The surface that this binder covered, on a PilZ domain-containing protein from Solirubrobacterales, ran from a loop and a short stretch of strand across to the start of a helix. It offered backbone for hydrogen bonds along one side, a hydrophobic patch in the middle, and charged side chains around the rim.

The target's sequence was: MSVMAQSRAPKADVALSCILRRSVGSPIPAQTLEVGPRGMQVRSQRPLSLDETVGFELPDLGIRVCGRARVLRVDRSTVYALRFEGLPDPMIRRLHALATSRR

The starting design, a 63-residue minibinder, was: SPSPGEGDRSFAAFKDMVAEVRGLGAVERRRRARSLYNYVKVYPVLRPADRAELMALLRELMR

Co-folded model of the target and the binder:
């Protein structure tokens, strides 16, 4: 449970293609289920580990949104909550706006 | 695999983000410019000249 329930930033239930990348191995296909201002929930085709940091790419938003994210939680089989790391605030706002417009 | 015009759209988007950062107070401007500079430096879909221009603009904002 998130103790940060006071956040007013909206989340968007939106299905976007997502590619996750580790330092070695093939890209991991994934799909978003929810995108918010601080992170996203994804369904991943490969298992992810708690606290793992992965690269991600969202190719379908008019521009390519690339970044890194940390696995915060295993929400259920194949579904993970990811927190963005190092994504600049203007890019986060753009990502959130674009995801919300796709709802 | 870049689409035609993706470089142009990316450049326009980053120019808008630079403008947003330019409008901040000095302490936040420097912090945000550094973050965006590091991101632009490795962003995959920018022409070399466009990347160089964005990085130069952001370097000025980090002063």
């Amino acid at each position: 449970m998130s103790v940060m329930a006071q956040s007013r930033a909206p989340k968007a239930d939106v299905a976007l293609s997502c590619i996750l990348r580790r330092s070695v191995g093939s890209p991991i296909p994934a799909q978003t289920l929810e995108v918010g201002p601080r992170g996203m929930q994804v369904r991943s085709q490969r298992p992810l580990s708690l606290d793992e940091t992965v690269g991600f790419e969202l190719p379908d938003l008019g521009i390519r949104v690339c970044g890194r994210a940390r696995v915060l939680r295993v929400d259920r089989s194949t579904v993970y909550a990811l927190r963005f790391e190092g994504l600049p605030d203007p890019m986060i706002r753009r990502l959130h706006a674009l995801a919300t417009s796709r709802r | 695999s870049p689409s035609p015009g993706e470089g142009d759209r990316s450049f326009a988007a980053f120019k808008d983000m630079v403008a947003e950062v330019r409008g901040l107070g000095a302490v936040e401007r420097r912090r945000r410019a550094r973050s965006l500079y590091n991101y632009v430096k490795v962003y995959p879909v920018l022409r070399p000249a466009d990347r160089a221009e964005l990085m130069a603009l952001l370097r000025e904002l980090m002063r």

All the structures and binding outcomes here came from computation, and none was measured.

The binder's first helix ran from the target's R64 and G62, past I63, to P90, M91, R93 and R94. Its second helix met the target's C66, L87, P88, D89 and M91, and the loop after it lay along R64 and C66. Each step was compared with the reference, meaning the best design up to that point.

The first step, R9W, ranked far lower than the starting design. In the binder's first helix, R9 had hydrogen-bonded to the backbone of the target's G62, and with tryptophan there the complex could not be modelled reliably. A rigid indole was probably a poor stand-in for a long, flexible hydrogen-bond donor.

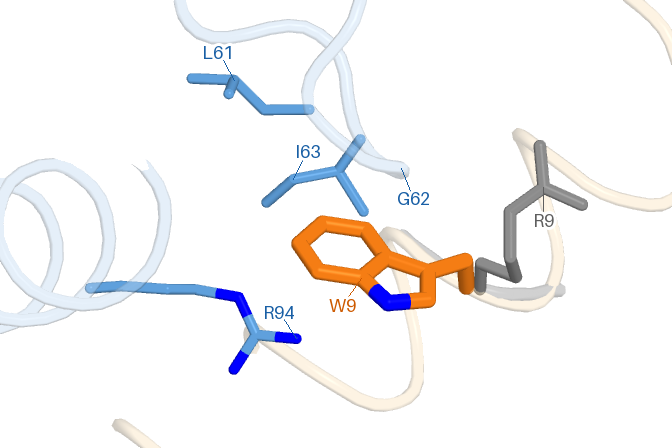
R9W overlaid on the earlier pose near the target's G62, I63 and R94, with the old side chain gray, the new one orange and target residues blue. Each close-up shows one of several predicted models, with close polar atoms joined by dashes; only those that persist from model to model count as bonds in the text.

Next came E20A+Y39F+Y43F, which ranked far lower as well. The binder's E20 had formed a salt bridge with the target's R93, while its Y39 and Y43 had hydrogen-bonded to the target backbone at C66 and R64. The substitutions removed a carboxylate and both hydroxyls, and no dependable binding arrangement emerged. Losing those polar links was a plausible cause, though their shares could not be separated.

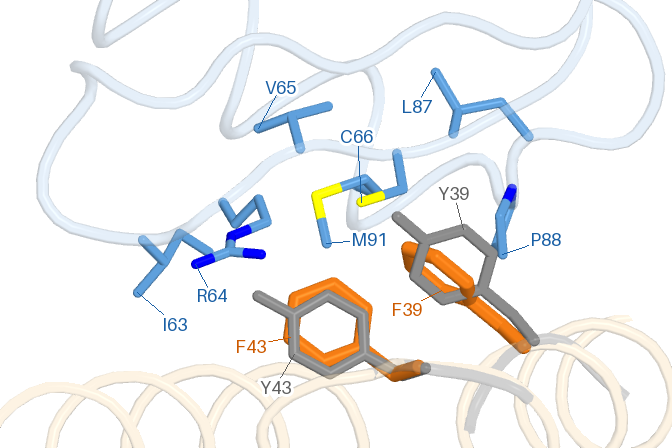
Y39F and Y43F overlaid on the earlier pose, with the target's R64, C66, L87, P88 and M91.

With R32N, the design ranked far lower. R32, in the binder's second helix, had rested against the target's D89 and paired with its charge. The variant had no trustworthy placement on the target, perhaps because asparagine was too short to reach that aspartate.

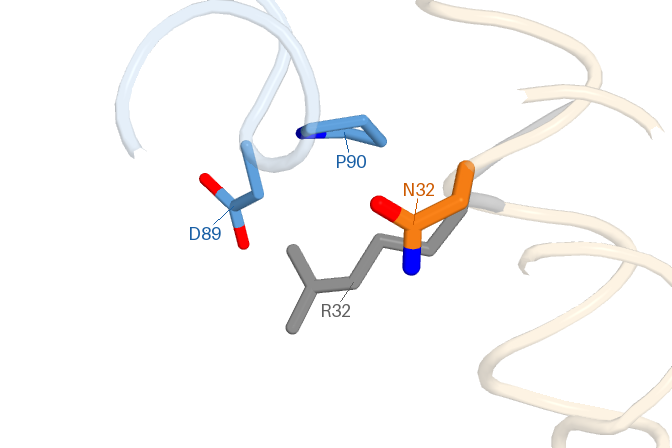
R32N overlaid on the earlier pose, beside the target's D89 and P90.

Y43V ranked far below the reference. From the loop after the binder's second helix, Y43 had both lain against the target's R64 and bonded to its backbone. Valine had neither the broad ring nor the hydroxyl for those jobs, which may explain why the binder's position became uncertain.

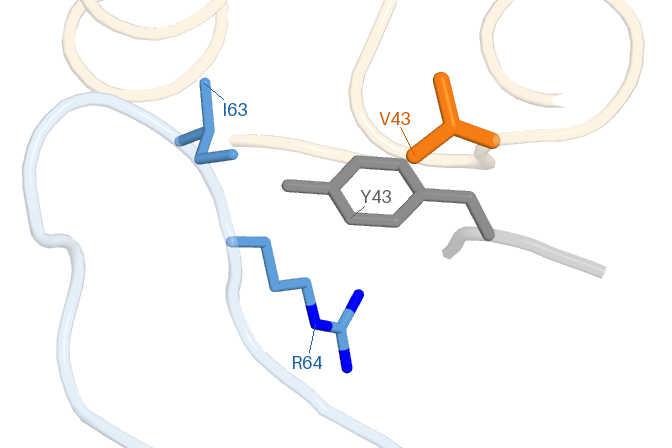
Y43V with the target's I63 and R64.

At the same position, Y43H also ranked far lower. Histidine kept a hydrogen bond to the backbone of the target's R64 but lost the packing against that residue. The bond alone was apparently insufficient without the larger ring of tyrosine.

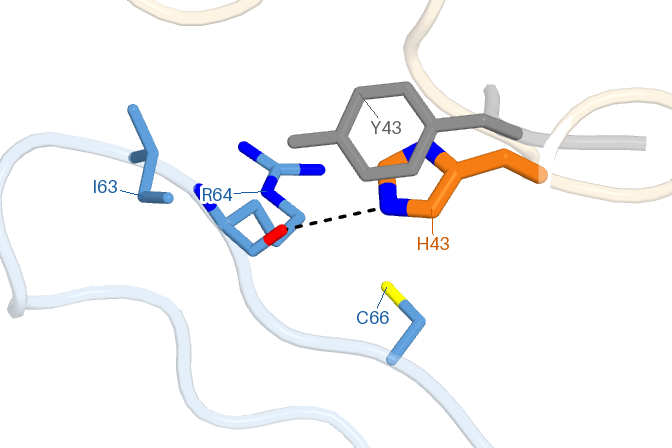
Y43H with the target's I63, R64 and C66.

The combination P2S+E20W+Y39E ranked far lower. The binder's P2 had only grazed the target's R64, but E20 had paired with R93, and Y39 had nestled among the target's C66, L87, P88 and M91. No convincing complex was predicted. A carboxylate in that hydrophobic patch was likely to be costly, although the lost salt bridge or the change at position 2 could have contributed.

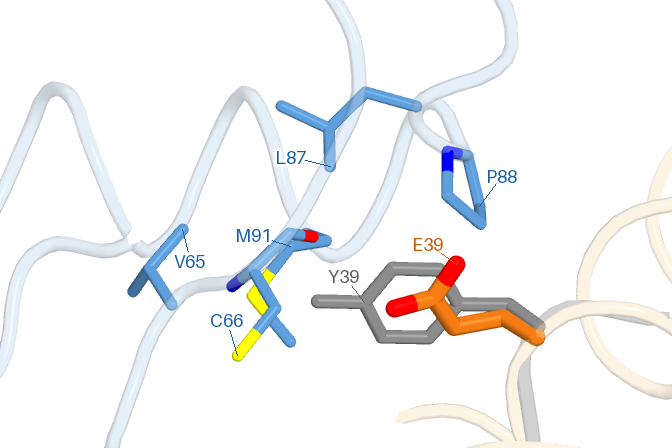
Y39E overlaid on the earlier pose, among the target's C66, L87, P88 and M91.

N38D ranked higher and became the reference. Neither asparagine nor aspartate at this position in the binder's second helix made lasting contact with the target, so the contacts did not explain the gain. The new negative charge might have suited the binder's own nearby R34 and K41.

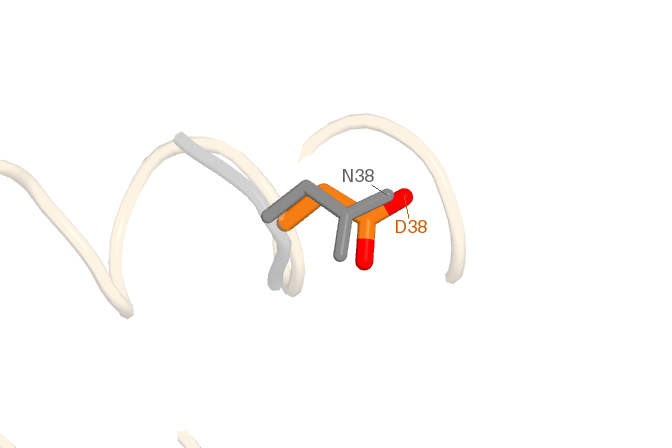
N38D, with no target residue close enough to be drawn.

On that background, A13K ranked far lower. The small A13 in the binder's first helix had sat against the target's I63. Lysine still touched I63 but brought a positive charge close to the target's R94. Elsewhere, the binder's R9 lost its bond to G62 and Y39 lost contact with L87, while F14 gained contact with I63. The binder's E28 and R32 also came near like charges on the target, D89 and R93 respectively. Bulk and repulsion seemed to have shifted the whole interface.

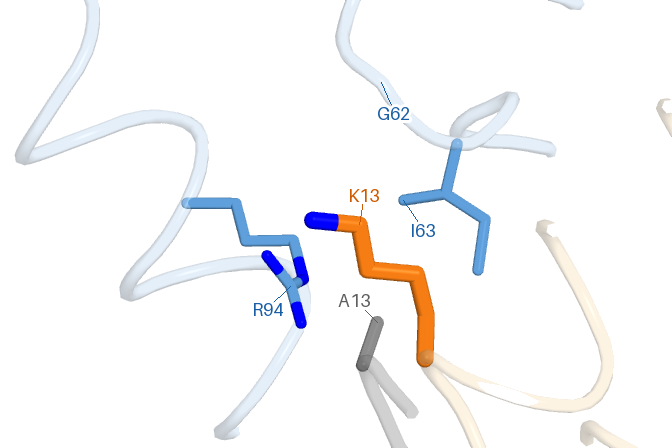
A13K with the target's G62, I63 and R94.

G7L+M55E+R63Q ranked higher, and all three substitutions were carried forward. They lay in the binder's first helix, third helix and tail, and none touched the target consistently before or after. Replacing glycine may have steadied the first helix, and the lower net charge may have suited an arginine-rich target, but no single substitution could be credited.

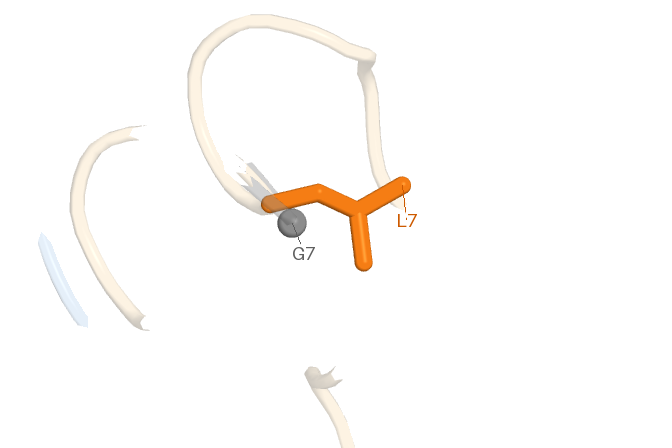
G7L, with no target residue within drawing range.

The step to P44I ranked far lower. The binder's loop proline had leaned on the target's C66, and isoleucine did not keep that contact. The neighbouring Y43 gave up both its hydrogen bond and its packing at the target's R64, touching C66 and G67 instead. The binder's E6 also stopped packing against R64, while R9 gained packing against G62. Proline's rigidity had probably held the loop so that Y43 pointed at R64.

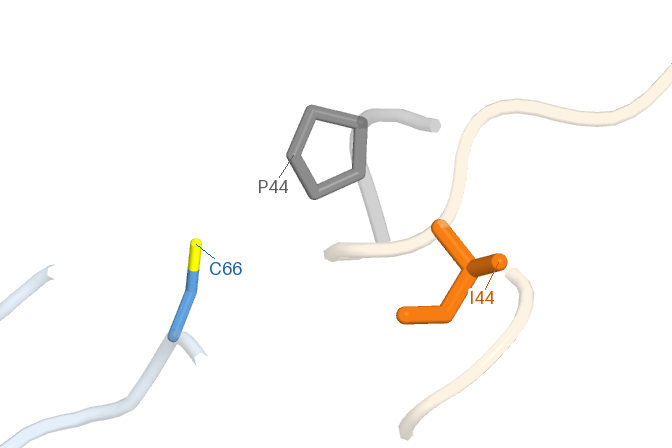
P44I beside the target's C66.

R9H ranked lower than the reference. Where the binder's arginine had bonded to the backbone of the target's G62, histidine only brushed G62 and I63. Taken with tryptophan, this suggested that the position needed arginine's reach and flexibility, which neither ring supplied.

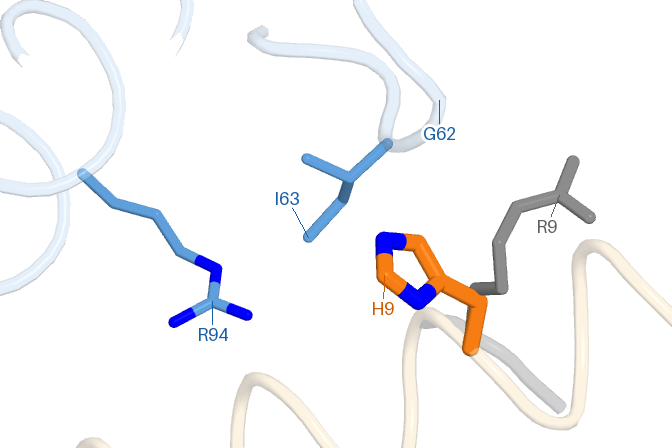
R9H with the target's G62, I63 and R94.

V45A ranked about level with the reference and was not kept. Alanine in the binder's loop still touched the target's R64, as valine had, although the binder's E6 lost its packing against that arginine. Valine's extra bulk appeared to add little.

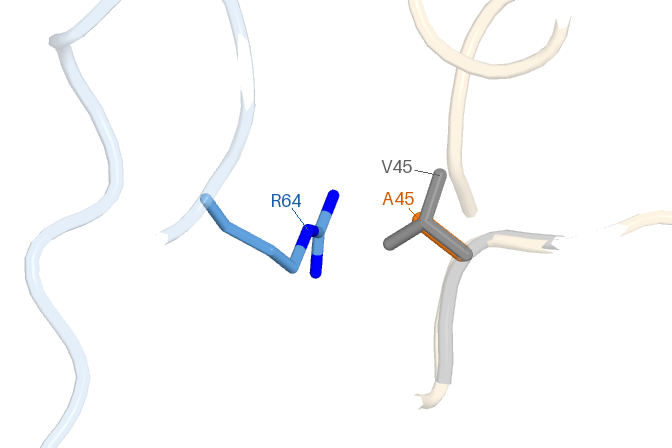
V45A beside the target's R64.

Then R32Q ranked higher, giving a new reference. The binder's salt bridge to the target's D89 gave way to a hydrogen bond and close packing with the same residue. A positive charge was evidently not required here. Glutamine is one methylene longer than asparagine, so reach could explain their different outcomes, although they were tried on different backgrounds.

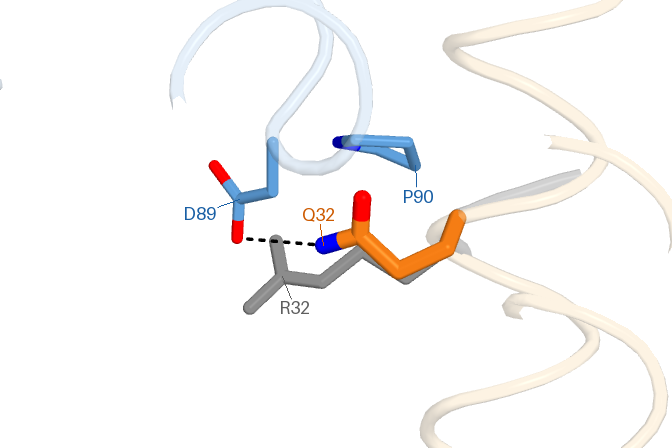
R32Q with the target's D89 and P90.

G5A+Y37L+D38N left the rank essentially unchanged and was set aside. These positions in the binder's first and second helices had no persistent target contact in either version. The step undid N38D without a net penalty, so either that aspartate mattered less by now or the other substitutions made up for it.

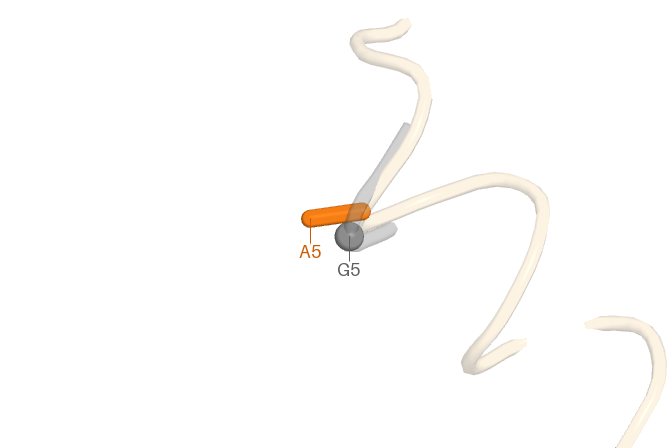
G5A, with no target residue near enough to appear.

With M17L in the first helix, the binder ranked lower. Methionine had lain across the target's P90 and M91, and leucine kept both contacts while also touching R94. The contacts alone therefore did not explain the drop. An unbranched, flexible side chain may simply have fitted this surface better.

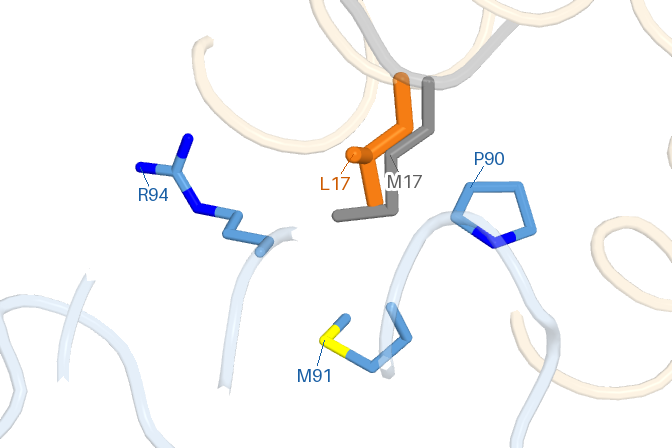
M17L with the target's P90, M91 and R94.

Y43L ranked far lower. The binder's hydrogen bond and packing at the target's R64 both disappeared, and leucine made only glancing contact with C66. Together with valine and histidine, it suggested that neither hydrophobic bulk nor a hydrogen bond was enough separately, and that tyrosine supplied both in a suitable geometry.

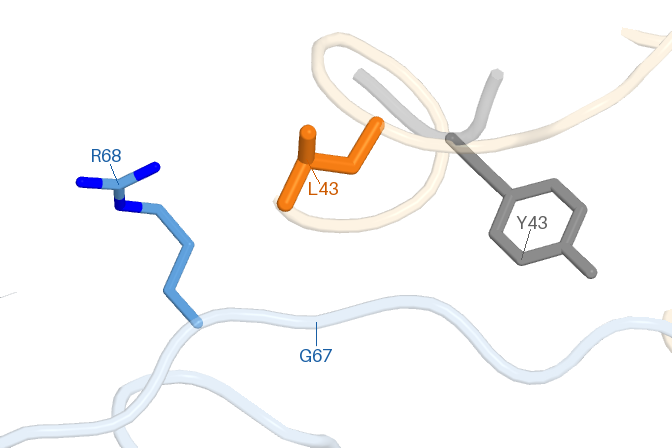
Y43L near the target's G67 and R68, with the old binder overlaid on the new pose.

A13N+D16Q+M17I, all in the binder's first helix, ranked lower. Asparagine stayed against the target's I63 and replaced alanine's packing on R94 with a hydrogen bond, while position 16 remained at the fringe of R94. Isoleucine touched the target's P90 and R94 but lost methionine's contact with M91. Farther off, the binder's E20 lost its salt bridge to R93, and Q32 let go of D89. The helix may have seated differently, but no one substitution could be blamed.

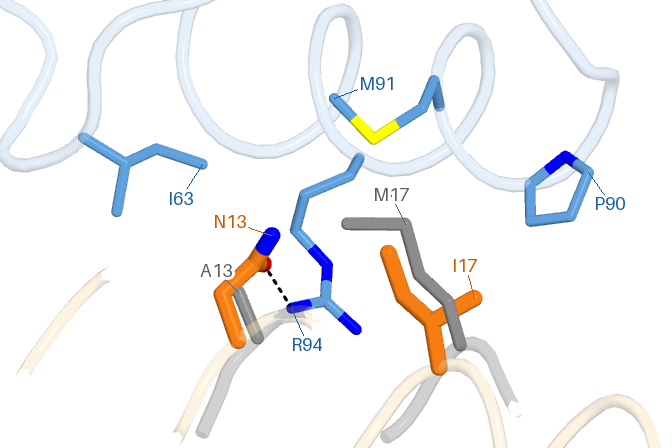
M17I and A13N with the target's I63, P90, M91 and R94.

After V27A, the design ranked much as before, and the reference stayed. This position in the binder's second helix made no regular contact with the target as valine or alanine, which was consistent with its indifference to the smaller side chain.

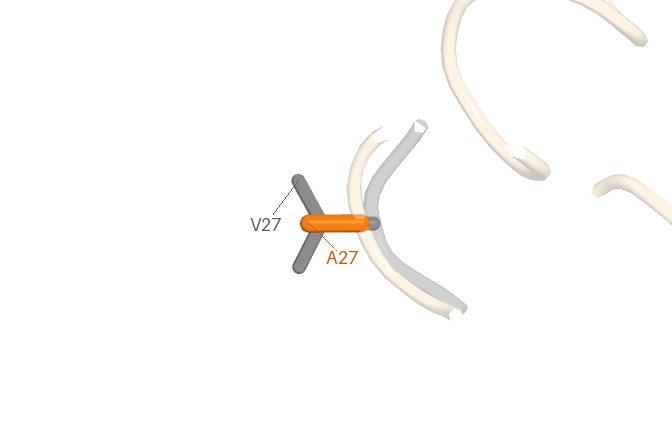
V27A, with no target residue in drawing range.

M62Q likewise ranked on a par with the reference and was not adopted. Near the end of the binder's third helix, neither the hydrophobic methionine nor the polar glutamine engaged the target.

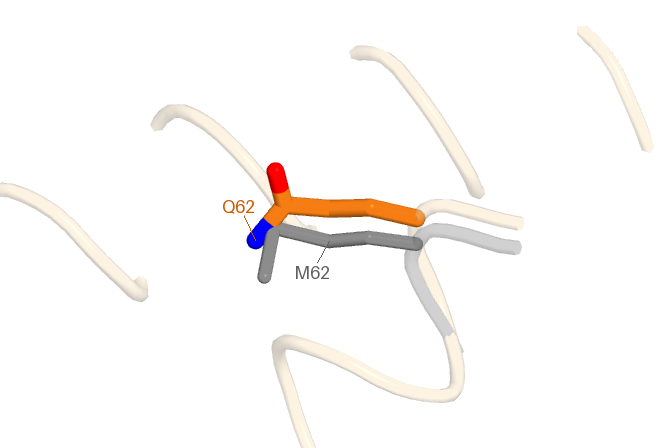
M62Q, with no target residue close enough to show.

The best design overall carried G7L+R32Q+N38D+M55E+R63Q. It ranked far higher than the start, and its interface was predicted with confidence. Of those substitutions, only R32Q made steady contact with the target.

Its sequence was: SPSPGELDRSFAAFKDMVAEVRGLGAVERRRQARSLYDYVKVYPVLRPADRAELEALLRELMQ

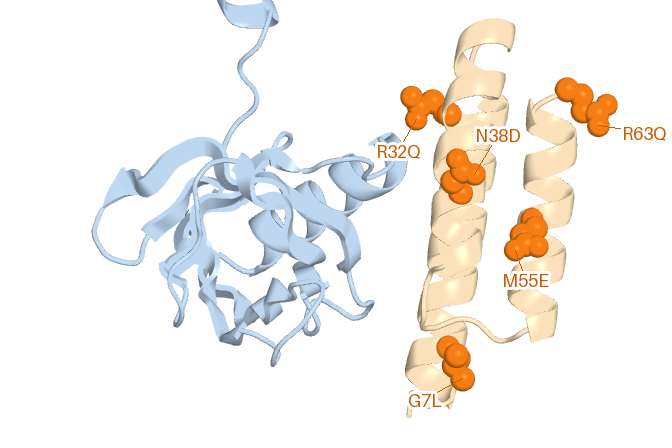
The whole final complex, with the target pale blue, the binder pale orange and side chains that differ from the start as orange spheres.

What the predictions favored against this target was, first, a binder that bonded to the backbone of its loop and strand. That meant the long R9 reaching the target's G62, and Y43 both bonding to and lying against R64, with P44 beside it on C66. The binder's Y39 bonded to C66 and covered the hydrophobic patch, with F14, M17 and L36 alongside, though Y39 was changed only in combinations and F14 and L36 were never varied. Position 13 did best with a small side chain beside the target's I63 and R94, position 17 with a flexible hydrophobic one over P90 and M91, and position 32 with glutamine's amide reaching D89. At the rim, the binder's E6 and E20 met the target's R64 and R93, although their separate worth was not tested.

The predictions disfavored rings in place of R9, a long positive side chain at 13, branched residues at 17, the shorter amide at 32, and every replacement tried for Y43 or P44. They tolerated a smaller residue at 45, and they left room for gains at binder positions away from the target, provided that the core contacts stayed in place.